Mutations in a minibinder against a Parabacteroides transposase IS200-like protein

The target is a transposase IS200-like domain-containing protein from Parabacteroides.

Target sequence: MKQYNPDIYHRHSIRLKGYDYSQEGLYFITICTQNHKHLFGEIKNVPHIGTVGAGSACPESNINIPQMILNPYGEIIQQCYWDLEHKYPNIECCEYVIMPNHFHAIIQIDRDAFRAGEPRPYVVTLGHIVGYFKYQSTKMINLHGQKLWQRNYYEHIIRDEKAYHNISNYILNNPAQWAYDRLR

Starting binder sequence: MSPFDRLRRMRRRIRRRRVKAALRELLEEADRGNGEEVLAEFQQVVRQNRSLLPRDFPPGQVLTIEAMRELLAYFEREEADDDDDDERRQ

Modelled complex:
């Protein structure tokens, strides 16, 4: 996997020339809030494991893990993400993380799931899916005329197992690295 | 089978294994008496892996240690089935 430094990927290699993003594939996306506003909640160090055993004087664990605590806007983003599977029957919403000012996800686009009887006149692209997600979340959050999201988004096609491992781990560990996140 | 079918199957297998490992760890921690923190982390596992959950595990499911045990058993069955199918079909 290439290093996933947002500064490197924002401009140069976000989209592949000539590649049809409506095709079956596994995609990594990043969507950032307008002006990097921290709208979706905050990262808090939350106790991960307590060590107080039943009937024991064992010391409690001191391990705190940074976790994203969603506020009501963050909860709306999460619901809008899962609702994509209802809107688009040929996609799977995979690993994701909602950060205070940006959103990462892996989305699987499958070949049309319904071939029985009806031709499919509509081709679903990643751009349509992201566009719908931005539209719905903006409508439900309703910042009274202020923009929620930046106009563009980052996208990257995941082509092999190594890339998937690296990107999925990046997503899962994103809250732990928030203090050093260049999108912060 | 397309290259993307192989990648999709691999991805789902990896996710199932991660969920299985996470649930097993959480159940061990629950045995140590940390139920409140365990259930909070179980909620995160459920939220992050909604597309992998069995049909009879609805979004509003009350999260209990018993539900976690049942979910672990489900993923153990799914992993065994995946290994058999993938190894035998090629």
């Amino acid at each position: 996997m290439k290093q996933y430094n947002p500064d490197i990927y924002h401009r140069h290699s976000i989209r592949l020339k000539g590649y049809d993003y409506s095709q079956e594939g596994l995609y990594f996306i990043t969507i950032c809030t307008q002006n990097h506003k921290h709208l979706f909640g905050e990262i808090k160090n939350v106790p991960h494991i307590g060590t107080v055993g039943a009937g024991s004087a064992c010391p409690e664990s001191n391990i705190n893990i940074p976790q994203m605590i969603l506020n009501p806007y963050g909860e709306i983003i999460q619901q809008c993400y899962w609702d994509l599977e209802h809107k688009y029957p040929n996609i799977e919403c995979c690993e994701y993380v909602i950060m205070p000012n940006h959103f990462h996800a892996i989305i699987q686009i499958d070949r049309d799931a319904f071939r029985a009887g009806e031709p499919r006149p509509y081709v679903v692209t990643l751009g349509h899916i992201v566009g719908y997600f931005k539209y719905q979340s903006t409508k439900m959050i309703n910042l009274h005329g202020q923009k929620l999201w930046q106009r563009n988004y980052y996208e990257h096609i995941i082509r092999d197992e190594k890339a998937y491992h690296n990107i999925s781990n990046y997503i899962l560990n994103n809250p732990a690295q928030w203090a050093y996140d260049r999108l912060r | 089978m397309s290259p993307f079918d192989r990648l999709r199957r691999m991805r789902r297998r990896i996710r199932r294994r991660r969920v299985k490992a996470a649930l097993r760890e959480l159940l061990e921690e629950a045995d140590r008496g940390n139920g409140e923190e365990v259930l909070a982390e179980f909620q995160q596992v459920v939220r992050q892996n909604r597309s992998l959950l069995p049909r009879d595990f609805p979004p509003g499911q009350v999260l209990t240690i018993e539900a976690m045990r049942e979910l672990l058993a489900y993923f153990e069955r799914e992993e065994a089935d995946d290994d058999d199918d993938d190894e035998r079909r090629q």

All structures and binding effects described here come from computation, and none was measured.

Engineered into the starting binder, which served as the first reference, Arg8→Glu and Arg50→Tyr greatly loosened predicted binding. Arg8, on the binder's first helix, had rested against target Gln108, and Arg50, on its second, against target Trp82. The mutant could not be placed with confidence. Removing positive charge and adding a carboxylate near an acidic surface may have been the problem, but the mutations were not tested separately.

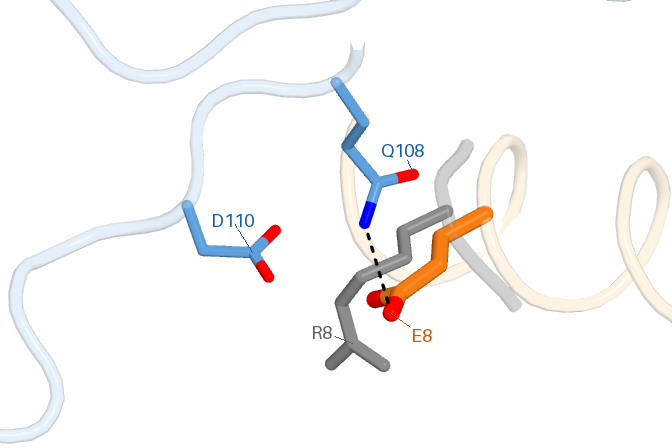
Arg8→Glu near target Gln108 and Asp110, with the old side chain in gray, the new one in orange and target residues in blue. These views use one predicted model apiece and draw its polar contacts as dashes; the description keeps to bonds found in a majority of the models.

As far as predicted binding went, Leu7→Met with Asn34→Ala was detrimental. In the first helix, Leu7 had packed against target Leu26, Arg159 and Asp160, and methionine no longer reached Arg159. Binder position 34, in a loop, made no lasting contact in either form. Branched leucine may fit better than flexible methionine, though an indirect effect of the loop mutation remained possible.

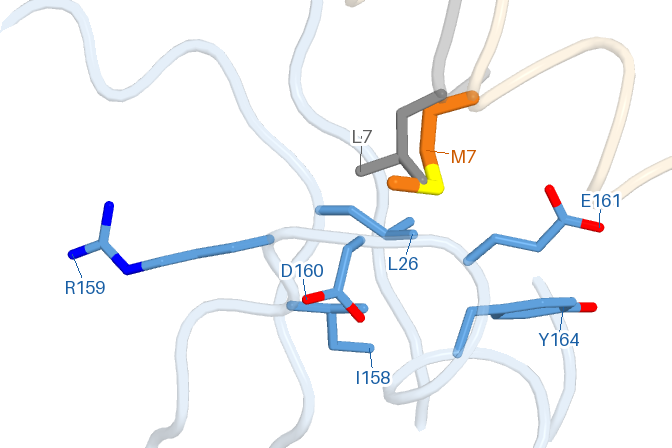
Leu7→Met with target Leu26, Ile158, Arg159, Asp160, Glu161 and Tyr164.

The model indicated that Asn34→His and Ser51→Leu weakened the interface. The binder's loop position again stayed clear of the target. Ser51, on the second helix, had hydrogen-bonded to target Glu92, whereas leucine found no stable partner and the binder shifted. A small hydroxyl probably suits that carboxylate better than a bulky hydrocarbon does.

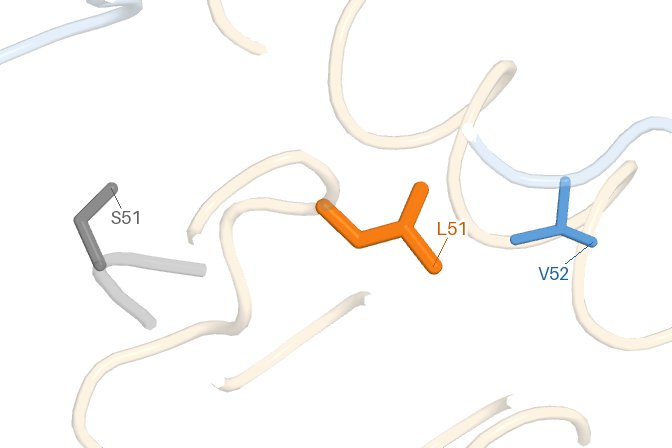
Ser51→Leu and target Val52, with the old binder superimposed on the new pose.

With Arg15→Phe and Glu29→Asp, predicted binding came out far weaker than for the reference, and no reliable arrangement of the complex emerged. Both sites lie on the binder's first helix. Arg15 had formed salt bridges with Glu92 and Glu95 on a target strand, while Glu29 had leaned on target Ile49. Phenylalanine cannot pair with carboxylates, which makes it the likelier culprit, although the shorter aspartate may have contributed.

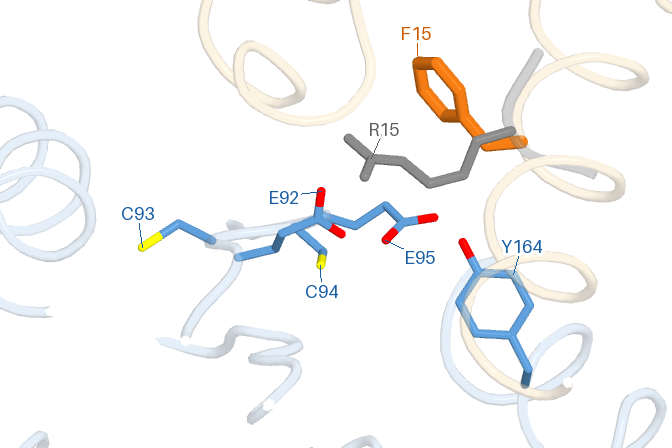
Arg15→Phe with target Glu92, Cys93, Cys94, Glu95 and Tyr164.

For Glu37→Leu, the predicted outcome was a gain of affinity. On the binder's second helix, the glutamate had lain against target Ile49. Leucine kept that contact and added Pro47, presumably because these nonpolar side chains are better covered by a hydrocarbon than by a charge. Binder Ala22 and Glu25 also gained packing on target Val52 and Gly50, respectively. This design became the reference.

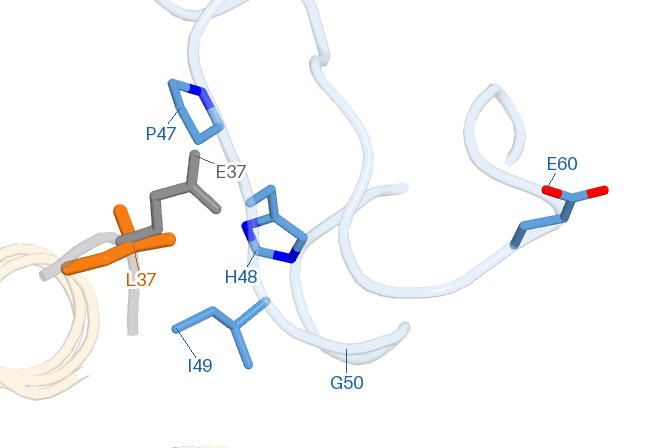
Glu37→Leu with target Pro47, His48, Ile49, Gly50 and Glu60.

Introduced into the new reference, Arg11→Tyr and Arg12→Asn loosened modelled binding severely. These neighbours on the first helix had both formed salt bridges with target Glu92. Tyrosine retained packing on target Leu26 and Tyr164 and hydrogen-bonded to Glu95, but gave up Cys94 and Gln108, while asparagine only grazed the surface. Binder Met10 also lost its contact with Tyr164. Crowding by the ring, loss of both charges together, or a combination could account for the result.

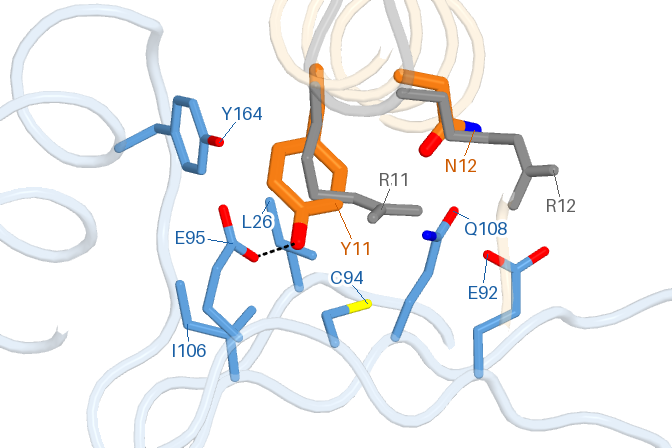
Arg11→Tyr and Arg12→Asn with target Leu26, Glu92, Cys94, Glu95, Gln108 and Tyr164.

In terms of computed binding, Gln44→Tyr was unfavorable. Neither side chain at this position on the binder's second helix made a persistent contact. Farther away, binder Ala22 and Glu25 lost interactions with the target's Gly50 to Val52 stretch, but the local contacts offered no explanation.

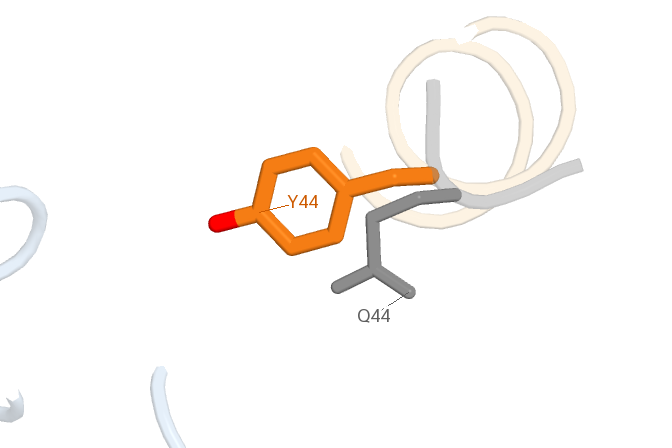
Gln44→Tyr, with no target residue near enough to be drawn.

According to the model, Glu25→Val left the strength of the interface about the same. The glutamate, on the binder's first helix, had hydrogen-bonded to target Thr51 and the backbone of Val52. Valine instead packed against Thr51, Gly55 and Ala57, and binder Glu28 picked up a hydrogen bond to the Ala57 backbone. This glycine-rich stretch of the target seemed able to accommodate either chemistry. The reference kept its glutamate.

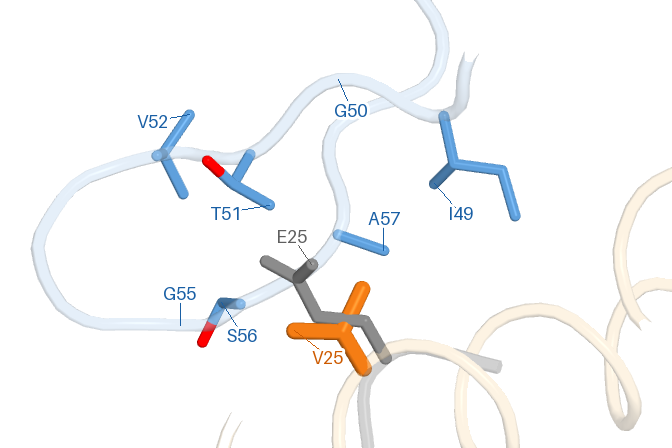
Glu25→Val with target Ile49, Gly50, Thr51, Val52, Gly55, Ser56 and Ala57.

With Leu7→His and Arg47→Trp, binding was predicted to be much weaker. Histidine lost the packing that leucine had made on target Leu26 and Asp160. On the second helix, tryptophan gave up arginine's salt bridge to target Glu75, but packed on Gln78 and Trp82 and preserved the backbone hydrogen bonds to Trp82 and Tyr96. Binder Asp5 also came close to the like charges of target Asp110 and Asp112. The loss of nonpolar packing at position 7 was a plausible cause, though it was not isolated.

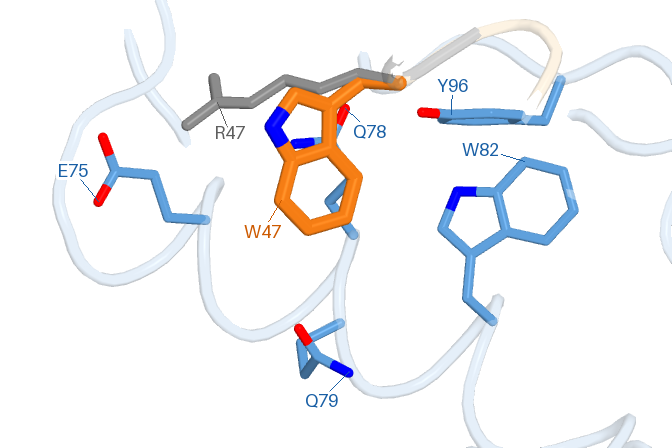
Arg47→Trp with target Glu75, Gln78, Gln79, Trp82 and Tyr96.

For Arg15→Lys, the prediction was a loss of affinity. Lysine kept the positive charge and still touched target Glu95, yet it formed neither of arginine's salt bridges and no longer packed on Cys94. Charge alone was apparently insufficient. The longer reach and broad guanidinium group of arginine probably let it engage Glu92 and Glu95 together, which also fits the earlier result with phenylalanine.

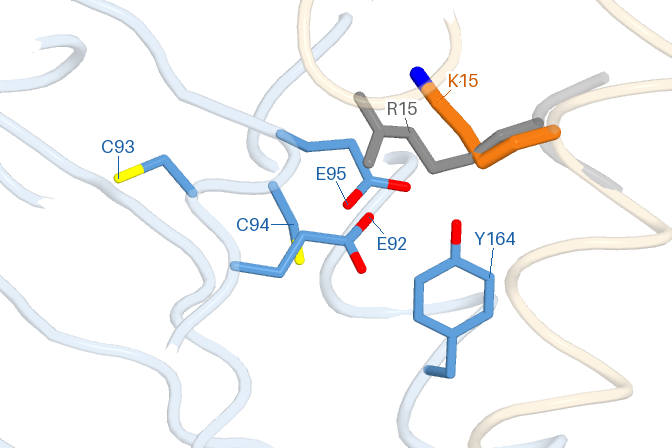
Arg15→Lys with target Glu92, Cys93, Cys94, Glu95 and Tyr164.

Built into the reference, Phe4→Pro roughly preserved predicted binding. The phenylalanine had lain across target Glu24, Gly25 and Gln108, and proline made no sustained contact. Proline is often tolerated in the first turn of a helix, where this residue sits, and the ring's packing seemingly contributed little. The mutation was not carried forward.

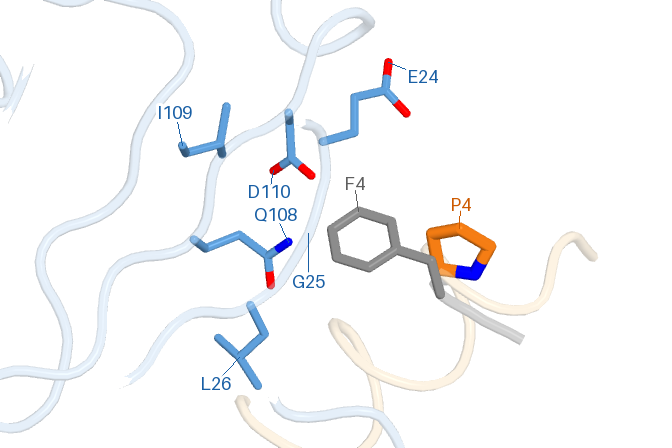
Phe4→Pro with target Glu24, Gly25, Leu26, Gln108, Ile109 and Asp110.

As for modelled binding, Arg11→Asn with Arg50→Tyr was neutral, and the reference stayed unchanged. Asparagine lost the salt bridge to target Glu92, but kept packing on Leu26 and Tyr164 and hydrogen-bonded to the latter. Tyrosine lay against target Trp82 as arginine had, and binder Arg18 gained contact with target Leu172. The charge at position 11 thus looked dispensable. Since Tyr50 was tolerated here, suspicion for the first design's result fell more on Arg8→Glu.

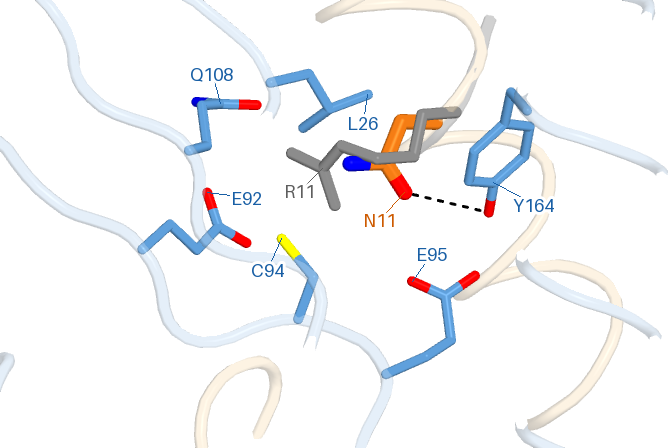
Arg11→Asn with target Leu26, Glu92, Cys94, Glu95, Gln108 and Tyr164.

The model suggested that Met10→Phe and Glu41→Gln strengthened the interface. Phenylalanine, on the first helix, packed on target Glu161 and Tyr164 as methionine had, and binder Leu7 gained contact with Glu161. Glutamine, on the second helix, stayed against target His48 and Ile49 and kept the hydrogen bond to the Ile49 backbone, while losing those to His48. A rigid ring may cover the target helix better, and a neutral amide may be easier to bury, but the credit could not be divided. Both mutations entered the reference.

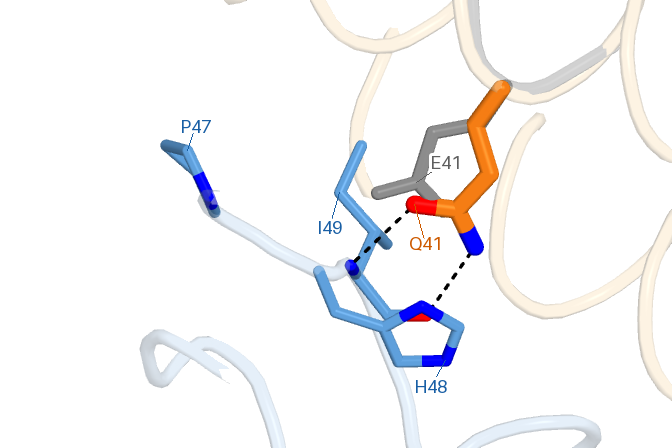
Glu41→Gln with target Pro47, His48 and Ile49.

With Ala40→Arg and Gln44→Tyr, predicted binding came out about equal to that of the reference. Both sit on the binder's second helix, where neither original residue had engaged the target. Arginine remained free, and tyrosine now touched target Gln67. The contacts did not establish why Tyr44 was tolerated here after faring worse alone. Neither mutation was kept.

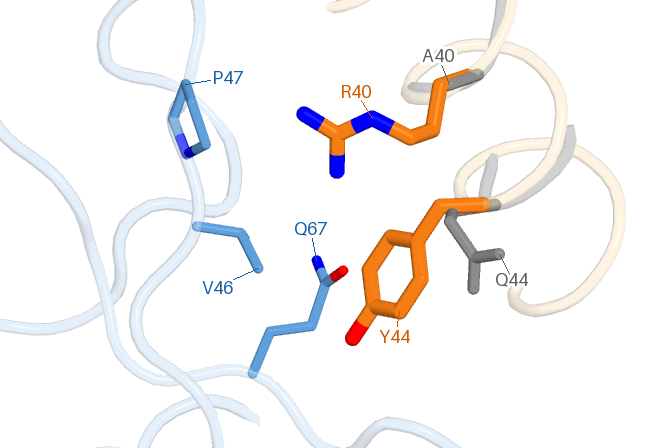
Gln44→Tyr and Ala40→Arg with target Val46, Pro47 and Gln67.

For Arg6→Tyr with Arg47→Glu, the computed outcome was essentially no change in affinity. Arg6, on the first helix, had only brushed target Glu161, whereas tyrosine packed on it and donated a hydrogen bond. Glutamate at binder position 47 lost the salt bridge to target Glu75 but hydrogen-bonded to Gln78 and Trp82. Gains and losses may have cancelled, and the Glu75 salt bridge did not appear essential. The reference was retained.

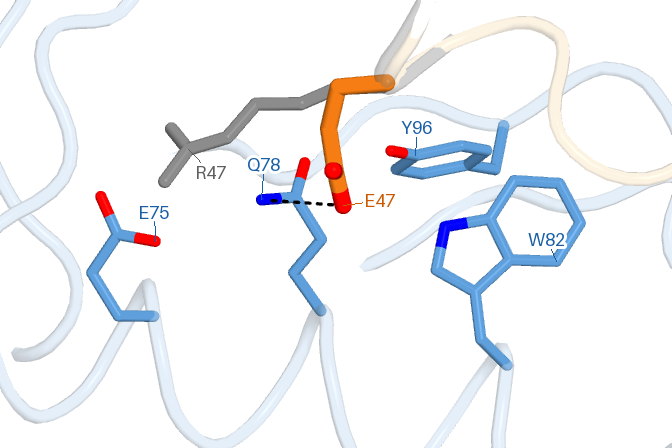
Arg47→Glu with target Glu75, Gln78, Trp82 and Tyr96.

Engineered into the reference, Arg11→Ala and Glu25→Leu tightened predicted binding, and both were kept. Alanine shed arginine's contacts with target Leu26, Glu92, Cys94 and Gln108, but packed on Tyr164 and made a backbone hydrogen bond to it. Leucine gave up glutamate's hydrogen bonds and only skimmed target Ile49 and Gly50. Binder Arg18 gained packing on target Leu172. A small residue at position 11 may let the helix settle more comfortably, consistent with the tyrosine and asparagine designs, although each of these carried a second mutation.

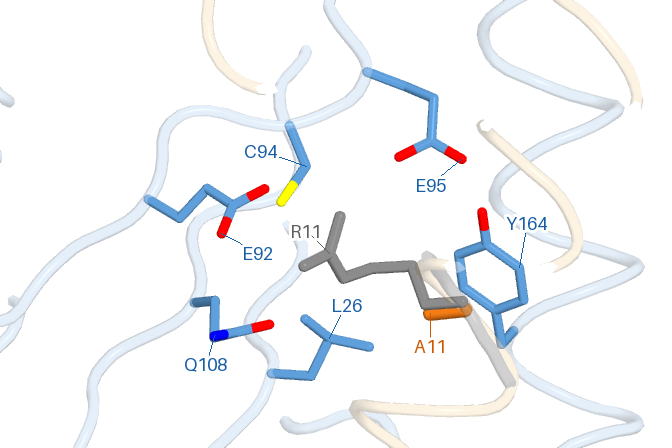
Arg11→Ala with target Leu26, Glu92, Cys94, Glu95, Gln108 and Tyr164.

That design was the best overall, with a confidently modelled interface and predicted binding far stronger than at the start. It carried Met10→Phe, Arg11→Ala, Glu25→Leu, Glu37→Leu and Glu41→Gln.

Final binder sequence: MSPFDRLRRFARRIRRRRVKAALRLLLEEADRGNGELVLAQFQQVVRQNRSLLPRDFPPGQVLTIEAMRELLAYFEREEADDDDDDERRQ

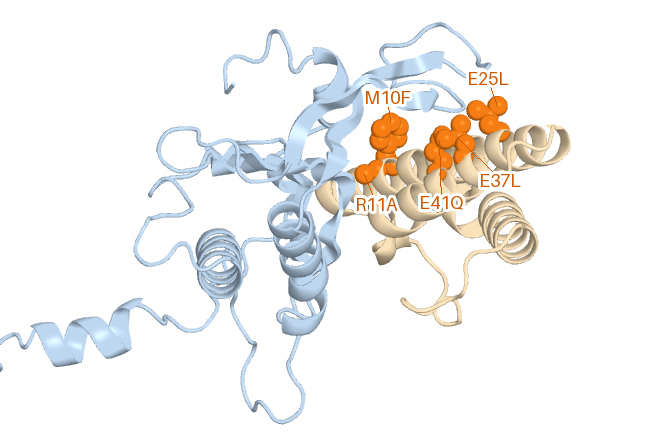
The whole final complex, with the target in pale blue, the binder in pale orange and side chains that differ from the start as orange spheres.

Taken together, the predictions favored a first helix that brought arginines to the target's acidic strand and nonpolar side chains to the surface beside it. Arg15 had the clearest support, since even lysine fell short. In the final model, binder Arg12 and Arg15 paired with target Glu92, and Arg18 with Glu95. Next to them, the preferred arrangement was leucine at binder position 7 against target Leu26, with phenylalanine at 10 and a small residue at 11 against target Tyr164.

On the second helix, the predictions favored leucine at position 37 over target Pro47 and Ile49, the only gain traced to a single mutation. The best design also had neutral glutamine at 41 beside target His48, and a small hydrogen-bonding serine at 51 facing target Glu92. Binder positions 4, 6, 25, 40, 47 and 50 appeared more permissive.

The predictions argued against replacing Arg15 and against tyrosine alone at binder position 44. With less certainty, because these mutations came in pairs, they also disfavored an acid at 8, methionine or histidine at 7, a bulky ring at 11 combined with loss of Arg12, and a large nonpolar side chain at 51.